Interviewer: The target is a Ubiquitin 3 binding protein But2 C-terminal domain-containing protein from an unclassified Monosporascus, possibly a single domain of it: MTPPSTPMGTGSPEELPQPTMYNLNSSDADRGEPPVDYFQVEAQEEVSIEQAAVFRGIPAGARLCKLMWRQAGSAERCFSVDGHGLTAVRQLSGFPGEDEPVTFNSLRAFDRGNATTFSPDFSFWPDHDGPFEHMAGAMTCSQEIYLRIAVNRSYGDGSIYLDQDEKNGFYIQYTL

The starting design is a 65-residue minibinder: NEELEKEIKPLKSLIRQFLQQLANFIEDIDNGDDDDEQIEERLIILLEQFIELLAFFKKIVKSNQ

Predicted structure:
């Protein structure tokens, strides 16, 4: 008896949707805000709004972990890009404890030089009518995954909004 | 061609995402930080991304024939 010839697992990939999202404001860098239920990042002149995303519940033994993002059909989403939509996403080595606020500054200790990175490009996708699932890239599997998400300012200013729900936004795909 | 240009722009975004992951893979190899299993997993996913990119490109070519 021979399993499928690929090492990519034996069934459909699993999904971990609905990260906890936190706003990070460069103009109020020590202020913690409660979680939000949308993806929104912005870089305009002197001000940036970044986000942190926290995924919990990846099972031990998971393999082929990848960062994904998706958009629903145009009638089932709010999705906009002003300026450019290229992002920089970095996987953090940890996250503030339950008693510590999640802030622009508090995440700095966990954002080290060898972090795994991704460059999802949200540009032009708001004009795409149908649903689409996007693969941002591979990550090391961990039971908890922490991301810092920002506009990539190398190409100037930009602003991105996308719903973060069952049909839209970031999710993780993995195989058991 | 304006319709073709609208289809090519998302392809540009997919290429940017892929190139970042290709660069990461090369850097990981140069640094020697990953074990063999991690390298294999990253390569598999990189190939999946490349296949997806080619499928999208093929779709554009077919729709403009």
């Amino acid at each position: 008896m021979t399993p499928p010839s690929t090492p990519m697992g034996t069934g459909s990939p699993e999904e971990l949707p609905q990260p906890t999202m936190y706003n990070l404001n460069s103009s109020d860098a020590d202020r913690g805000e409660p979680p939000v239920d949308y993806f929104q990042v912005e870089a305009q002149e002197e001000v940036s709004i970044e986000q942190a995303a926290v995924f919990r519940g990846i099972p031990a033994g998971a393999r082929l972990c990848k960062l994904m993002w998706r958009q629903a059909g145009s009638a089932e989403r709010c999705f906009s890009v002003d300026g450019h939509g290229l992002t920089a996403v970095r996987q953090l080595s940890g996250f503030p404890g339950e008693d510590e606020p999640v802030t622009f500054n508090s995440l700095r200790a966990f954002d080290r030089g060898n972090a795994t990175t991704f460059s999802p490009d949200f540009s032009f996708w708001p004009d795409h009518d149908g649903p689409f699932e996007h693969m941002a890239g591979a990550m090391t599997c961990s039971q908890e995954i922490y991301l810092r998400i920002a506009v990539n300012r190398s190409y100037g200013d930009g602003s991105i909004y996308l719903d973060q729900d069952e049909k839209n936004g970031f999710y993780i795909q993995y195989t058991l | 061609n304006e319709e073709l240009e609208k289809e090519i722009k998302p392809l540009k975004s997919l290429i940017r995402q892929f190139l970042q992951q290709l660069a990461n893979f090369i850097e990981d190899i140069d640094n020697g930080d990953d074990d063999d299993e991690q390298i294999e997993e990253r390569l598999i996913i990189l190939l999946e991304q490349f296949i997806e990119l080619l499928a999208f490109f093929k779709k554009i070519v077919k729709s403009n024939q």

Where do they meet?

Designer: The binder's first helix follows the target from Thr117 to Trp125, a stretch that is mostly loop. Its second helix lies against the target's Arg63, Leu64, Lys66 and the strand from Met135 to Ala138. All structures and binding effects here are computed predictions, not experimental measurements.

Interviewer: Each mutant is compared with the template, the best design so far. What about Leu14 to Tyr, where the binder's first helix rests on the target's Trp125?

Designer: Predicted affinity is lower. Tyrosine still meets Trp125, but contacts fade elsewhere, including that of the binder's Phe56 with the target's Phe132. The larger ring may crowd this hydrophobic patch.

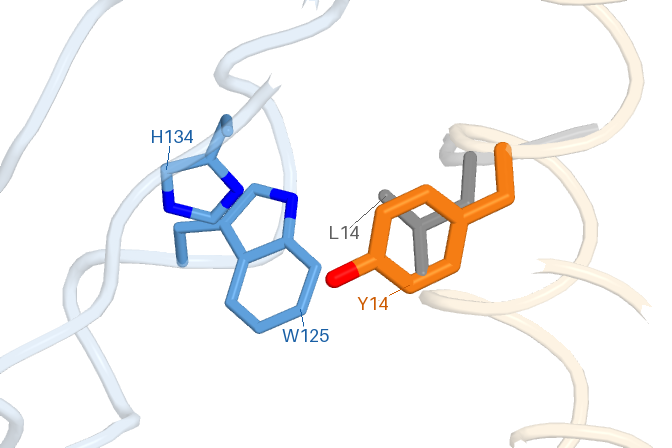
Leu14 to Tyr near Trp125 and His134, with the old side chain gray, the new one orange and target residues blue. Each close-up shows one of several predicted models, with close polar atoms joined by dashes; some don't hold up in repeat predictions, and the text doesn't count them.

Interviewer: Take Arg16 to Tyr with Ile44 to Gly. The arginine forms a salt bridge with the target's Asp121, and the isoleucine, on the second helix, leans on its Leu64.

Designer: Predicted affinity is far lower, and the binder cannot be placed reliably. Losing a charge pair could hurt, as could trading a hydrophobic side chain for helix-weakening glycine, but the effects cannot be separated.

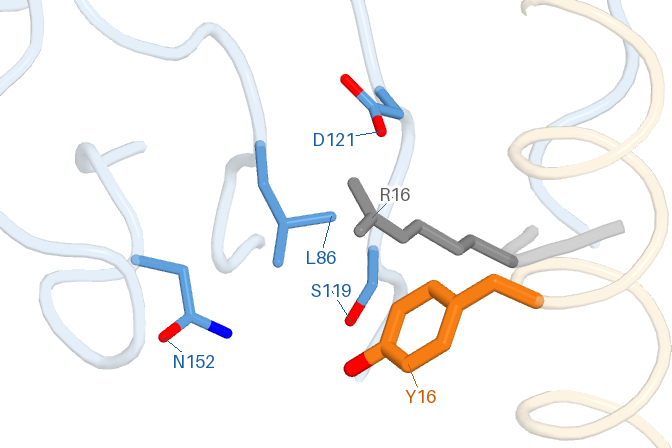
Arg16 to Tyr, with the target's Leu86, Ser119, Asp121 and Asn152.

Interviewer: Pro10, early in the first helix, sits against the target's Trp125. What does Pro10 to Gly do?

Designer: It lowers predicted affinity. Glycine only grazes Phe124 and Trp125, which suggests these aromatic rings need a side chain to cover them.

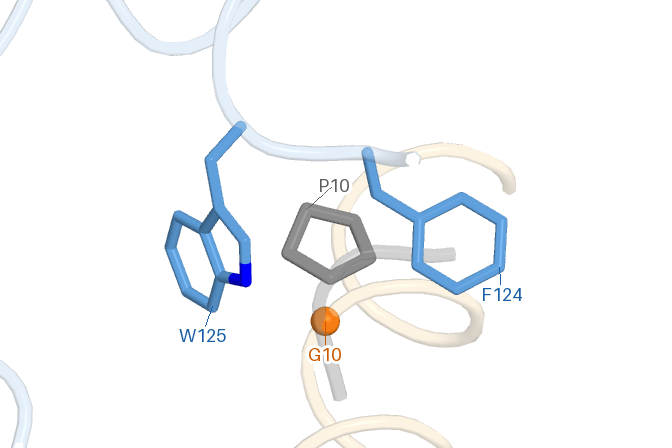
Pro10 to Gly beside the target's Phe124 and Trp125.

Interviewer: And Gln20 to Ser? The glutamine lies along the target's Phe118 and Ser119, hydrogen bonding to the latter.

Designer: Predicted affinity is about the same. Serine keeps the hydrogen bond and gives up the packing, so glutamine's extra length seems to add little.

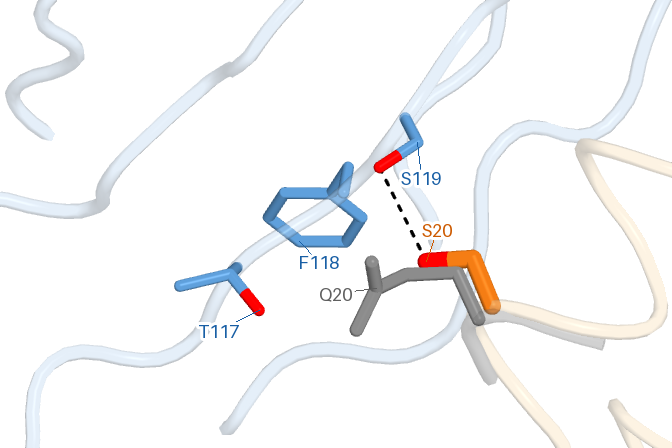
Gln20 to Ser, with the target's Thr117, Phe118 and Ser119.

Interviewer: On the second helix, Ile45 nestles among the target's Leu64, Lys66 and Ala138. How does Ile45 to Tyr fare?

Designer: This mutant has lower predicted affinity. Tyrosine lies along Met135 to Ala138, bonding to the backbone of Ala136 and Gly137, but it leaves Leu64 and Lys66 and the binder shifts. The ring probably cannot fit where isoleucine does.

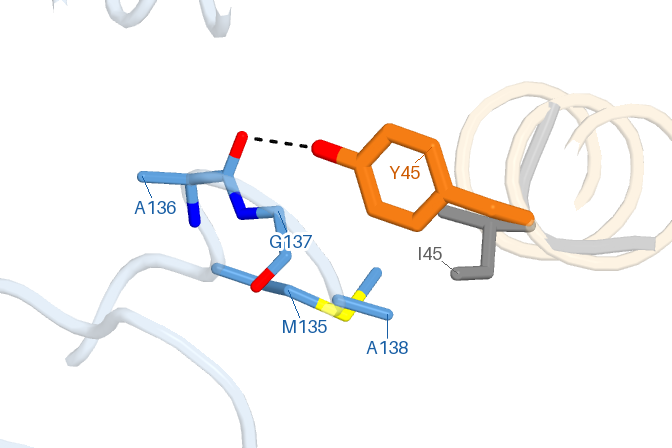
Ile45 to Tyr along the target's Met135 to Ala138, with the old binder overlaid on the new pose.

Interviewer: Suppose that position takes Ile45 to Leu, together with Glu48 to Gln. Glu48 touches the target's Met135 and makes a salt bridge with its Lys66.

Designer: Predicted affinity comes out lower. Leucine keeps isoleucine's partners, while glutamine leaves Met135 and offers Lys66 only a hydrogen bond. The missing charge is a plausible cause, though leucine's shape may also matter.

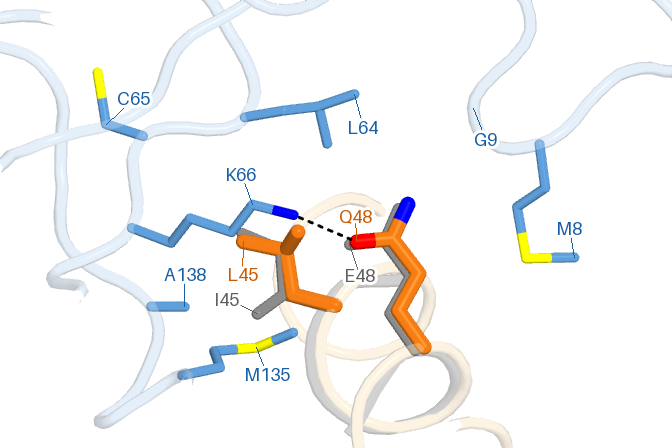
Ile45 to Leu and Glu48 to Gln, near the target's Leu64, Lys66, Met135 and Ala138.

Interviewer: Asn24, late in the first helix, hydrogen bonds to the backbone of the target's Thr117. What follows from Asn24 to Tyr?

Designer: Little change in predicted affinity. Tyrosine spreads over Thr117 to Ser119 and bonds to Ser119. With contacts both gained and lost elsewhere, the exchange appears to balance out.

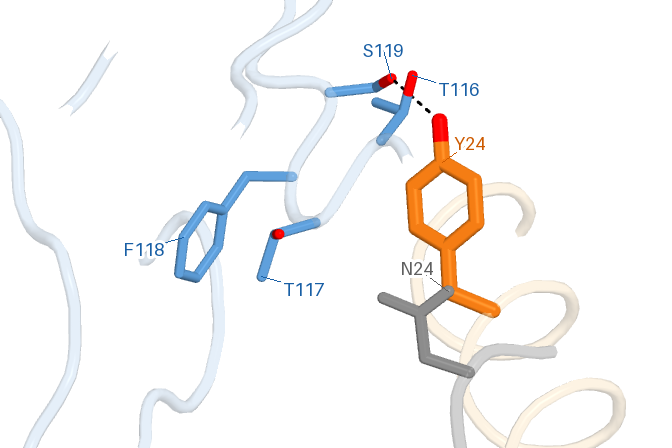
Asn24 to Tyr beside the target's Thr116 to Ser119.

Interviewer: What about Glu48 to Ile alone, replacing the partner of the target's Lys66 and Met135?

Designer: Predicted affinity is lower. Isoleucine touches Met135 but cannot pair with Lys66. Both mutants that remove this charge lose ground, which points to the salt bridge as useful.

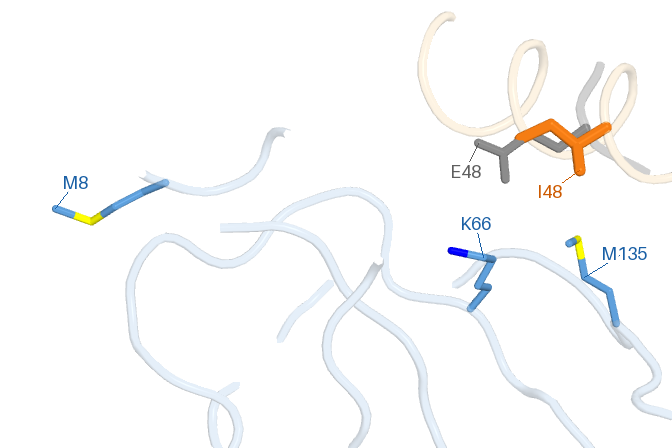
Glu48 to Ile, with the target's Met8, Lys66 and Met135.

Interviewer: And Gln20 to Leu, at the position facing the target's Phe118 and Ser119?

Designer: Predicted affinity is higher, and this mutant becomes the template. Leucine gives up the hydrogen bond, stays against Ser119 and reaches the target's Leu86. That hydrophobic contact may help, but neighbors also rearrange, with the binder's Arg16 gaining a bond to Ser123, so the cause is uncertain.

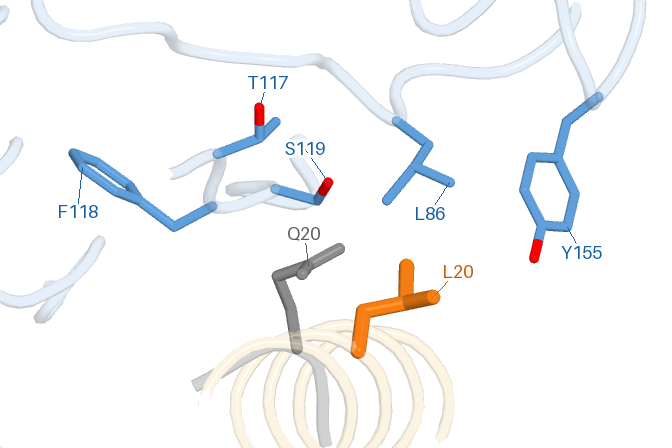
Gln20 to Leu among the target's Leu86, Phe118, Ser119 and Tyr155.

Interviewer: Consider Lys9 to Met with Ser13 to Thr, both on the first helix. Lys9 rests on the target's Phe124, while Ser13 touches its Asp121 and bonds to the Ser123 backbone.

Designer: Predicted affinity holds about level, so the template stays. Methionine keeps the Phe124 contact, and threonine touches Asp121, Ser123 and Phe124 while bonding to Trp125. Hydrogen bonds lost by the binder's Arg16 and Gln21 may offset that.

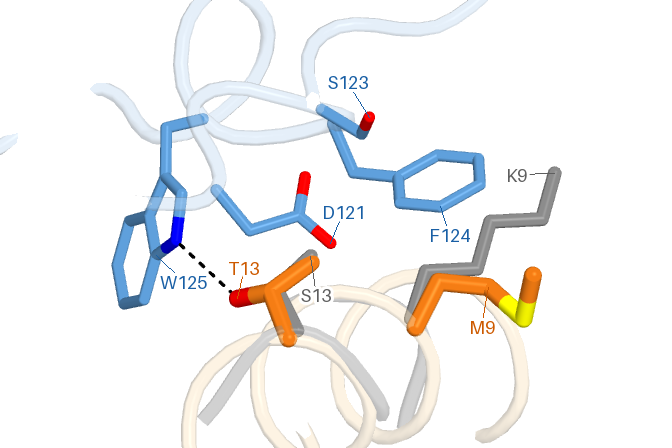
Ser13 to Thr and Lys9 to Met, with the target's Asp121, Ser123, Phe124 and Trp125.

Interviewer: In the binder's loop, Asp33 just brushes the target's Asn114. Does Asp33 to Thr matter?

Designer: Predicted affinity is essentially unchanged. Threonine makes equally faint contact, as might be expected at the rim of the site.

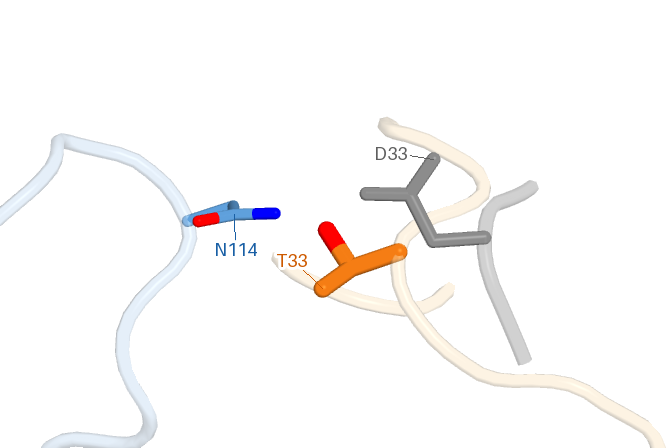
Asp33 to Thr near the target's Asn114.

Interviewer: How about Glu41 to Lys with Ile44 to Val? On the second helix, Glu41 lies against the target's Arg63 and Leu64, with a salt bridge to the first and a hydrogen bond to the backbone of the second. Ile44 also touches Leu64.

Designer: Predicted affinity is much lower. Lysine bonds to the target's Thr140 instead, valine finds no stable partner, and even the binder's Ile45 leaves Leu64. Repulsion from Arg63 and valine's shorter reach could both contribute.

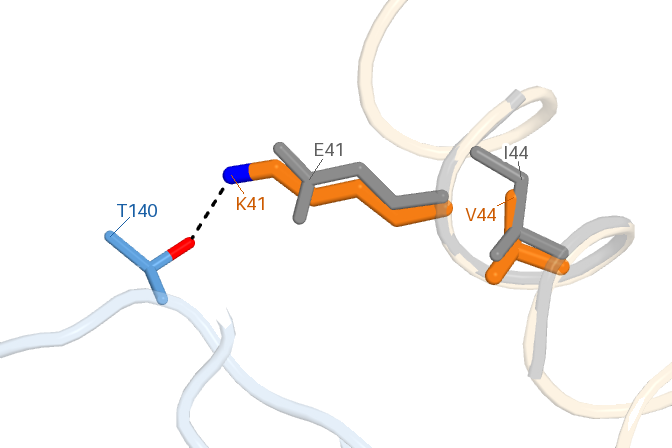
Glu41 to Lys and Ile44 to Val, with the target's Thr140 and the old binder overlaid on the new pose.

Interviewer: Take Pro10 to Tyr with Gln21 to Asn. Pro10 meets the target's Trp125, and Gln21, farther along the first helix, touches its Phe118 and bonds to the Ala136 backbone.

Designer: The pair gives higher predicted affinity, and both substitutions join Leu20 in the template. Tyrosine lies against Phe124, Trp125 and His128 and bonds to the backbone of Asp127 and His128. Asparagine keeps glutamine's contacts and adds a bond to the Ser119 backbone. Broader aromatic packing and better polar geometry are both plausible, and neither substitution is tested alone.

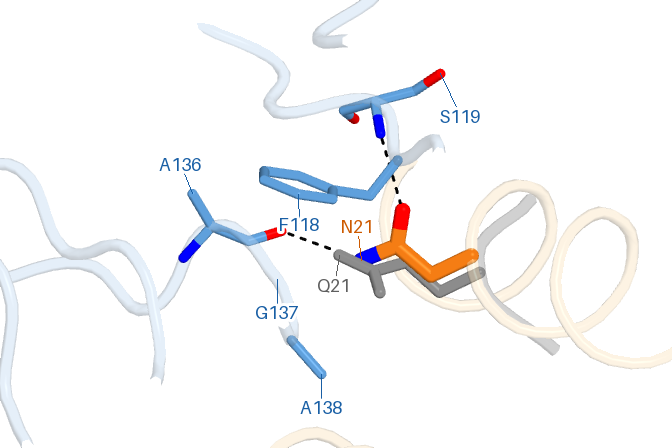
Gln21 to Asn, with the target's Phe118, Ser119 and Ala136 to Ala138.

Interviewer: Glu37, early in the second helix, hardly reaches the target's Arg63. What happens with Glu37 to Arg?

Designer: Predicted affinity stays much the same. Arginine also only skims Arg63, probably too loosely for the reversed charge to count.

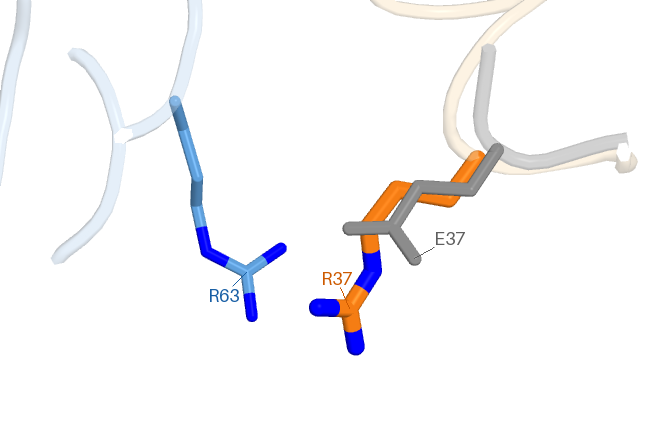
Glu37 to Arg near the target's Arg63.

Interviewer: And Leu20 to Asn with Arg42 to Met? Leu20 touches the target's Leu86 and Ser119, and Arg42, on the second helix, rests on its Ala138.

Designer: There is no clear change in predicted affinity. Methionine keeps the Ala138 contact, while asparagine retains Ser119 but loses Leu86. Either that hydrophobic contact is dispensable in this template or methionine compensates, so leucine's earlier gain remains only partly explained.

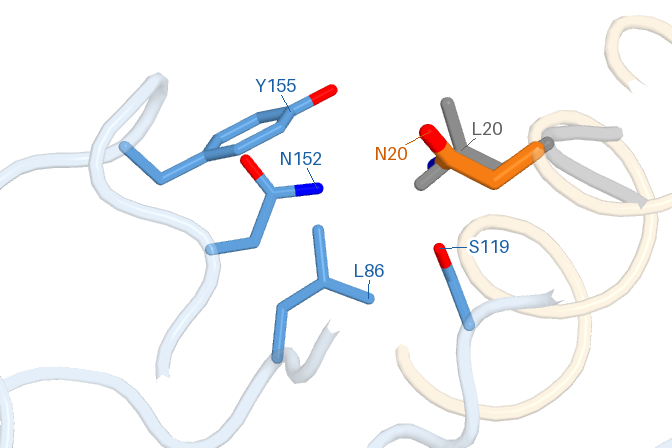
Leu20 to Asn among the target's Leu86, Ser119, Asn152 and Tyr155.

Interviewer: What about Glu41 to Gln with Ile44 to Met? In this template both touch the target's Leu64, and Glu41 also meets Arg63 and bonds to the Leu64 backbone.

Designer: Predicted affinity is similar to the template's. All those contacts survive. It seems that position 41 can do without a negative charge, and that position 44 accepts another hydrophobic side chain long enough to reach Leu64.

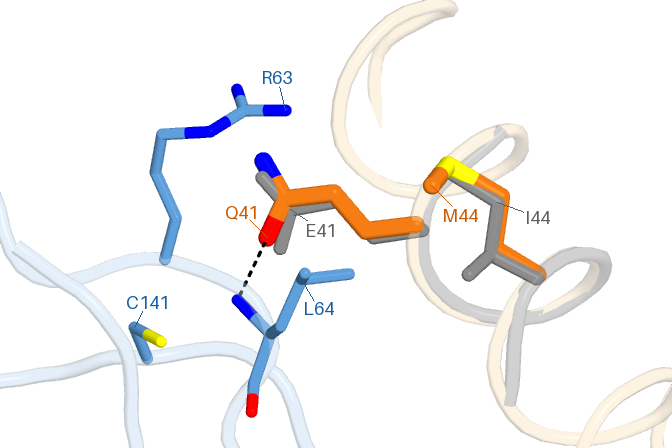
Glu41 to Gln and Ile44 to Met, with the target's Arg63, Leu64 and Cys141.

Interviewer: How does Lys9 to Met do by itself, where lysine lies on the target's Phe124?

Designer: It leaves predicted affinity about where it is. Methionine sits on the same ring, suggesting that the contact depends on lysine's hydrocarbon stem more than its charge.

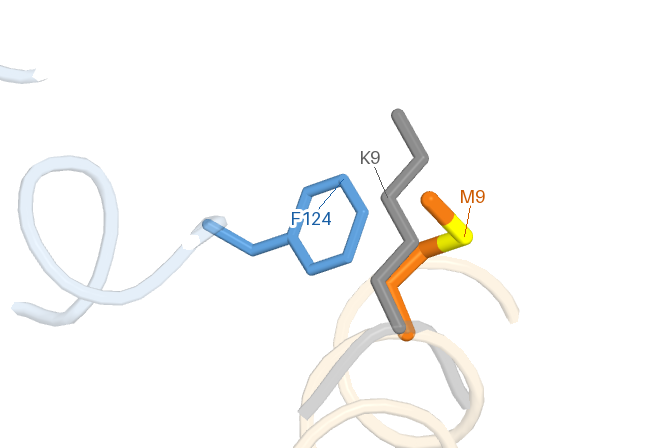
Lys9 to Met beside the target's Phe124.

Interviewer: Consider Asn21 to Lys with Ile45 to Val. Asn21 touches the target's Phe118 and bonds to the backbone of Ser119 and Ala136, while Ile45 contacts Leu64, Lys66 and Ala138.

Designer: Predicted affinity is far lower. Lysine bonds to the backbone of Met135 and Ala136 but abandons Phe118 and Ser119. Valine keeps Lys66 and Ala138 and picks up Met135, but loses Leu64. Both helices may be seated less well, though the blame cannot be divided.

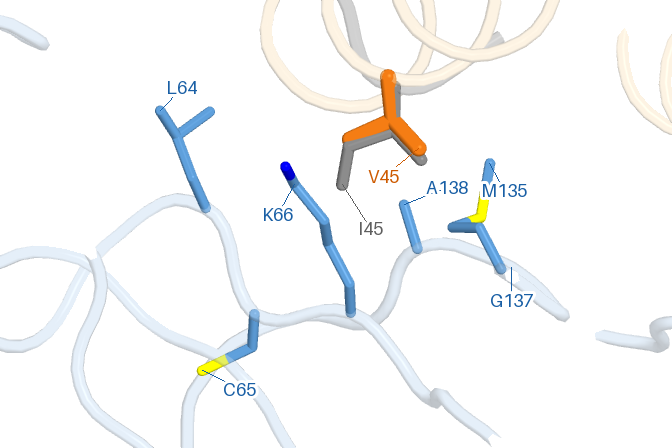
Ile45 to Val, with the target's Leu64, Lys66, Met135 and Ala138.

Interviewer: Which design is best overall?

Designer: The one carrying Pro10 to Tyr, Gln20 to Leu and Gln21 to Asn. Its predicted affinity is far higher than the starting design's, and its interface is modelled with confidence.

Its sequence is: NEELEKEIKYLKSLIRQFLLNLANFIEDIDNGDDDDEQIEERLIILLEQFIELLAFFKKIVKSNQ

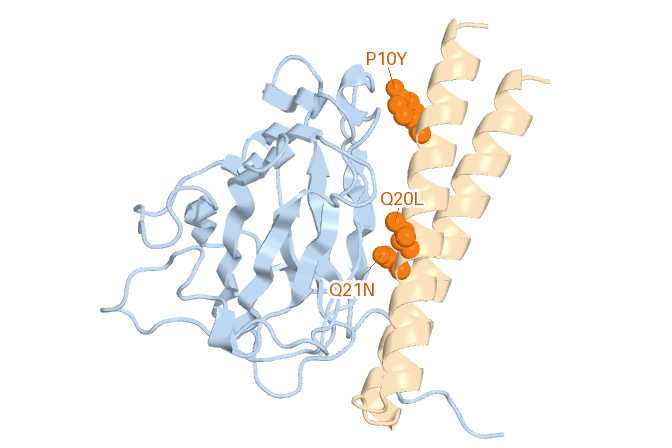
The whole final complex, with the target pale blue, the binder pale orange and side chains that differ from the start as orange spheres.

Interviewer: So what does this target want from a binder?

Designer: The predictions favor covering its Phe124 and Trp125 patch, with tyrosine at binder position 10, leucine at 14 and the untested Phe56 alongside. They favor Leu20 near the target's Leu86, although asparagine there is tolerated alongside Met42, and Asn21 linking the backbone of Ser119 and Ala136. The evidence for Tyr10 and Asn21 is shared.

The best design also pairs opposite charges, its Arg16 with the target's Asp121 and its Glu48 with Lys66, the latter being better supported. Around the target's Leu64, the predictions favor glutamate or glutamine at 41, isoleucine or methionine at 44, and isoleucine at 45. Positions 9, 13, 24, 33, 37 and 42 tolerate the substitutions tried.

They argue against glycine at 10, tyrosine at 14 or 45, and removing the charge at 48. On evidence from paired substitutions only, they also discourage tyrosine at 16, lysine at 21 or 41, and shorter side chains at 44 or 45.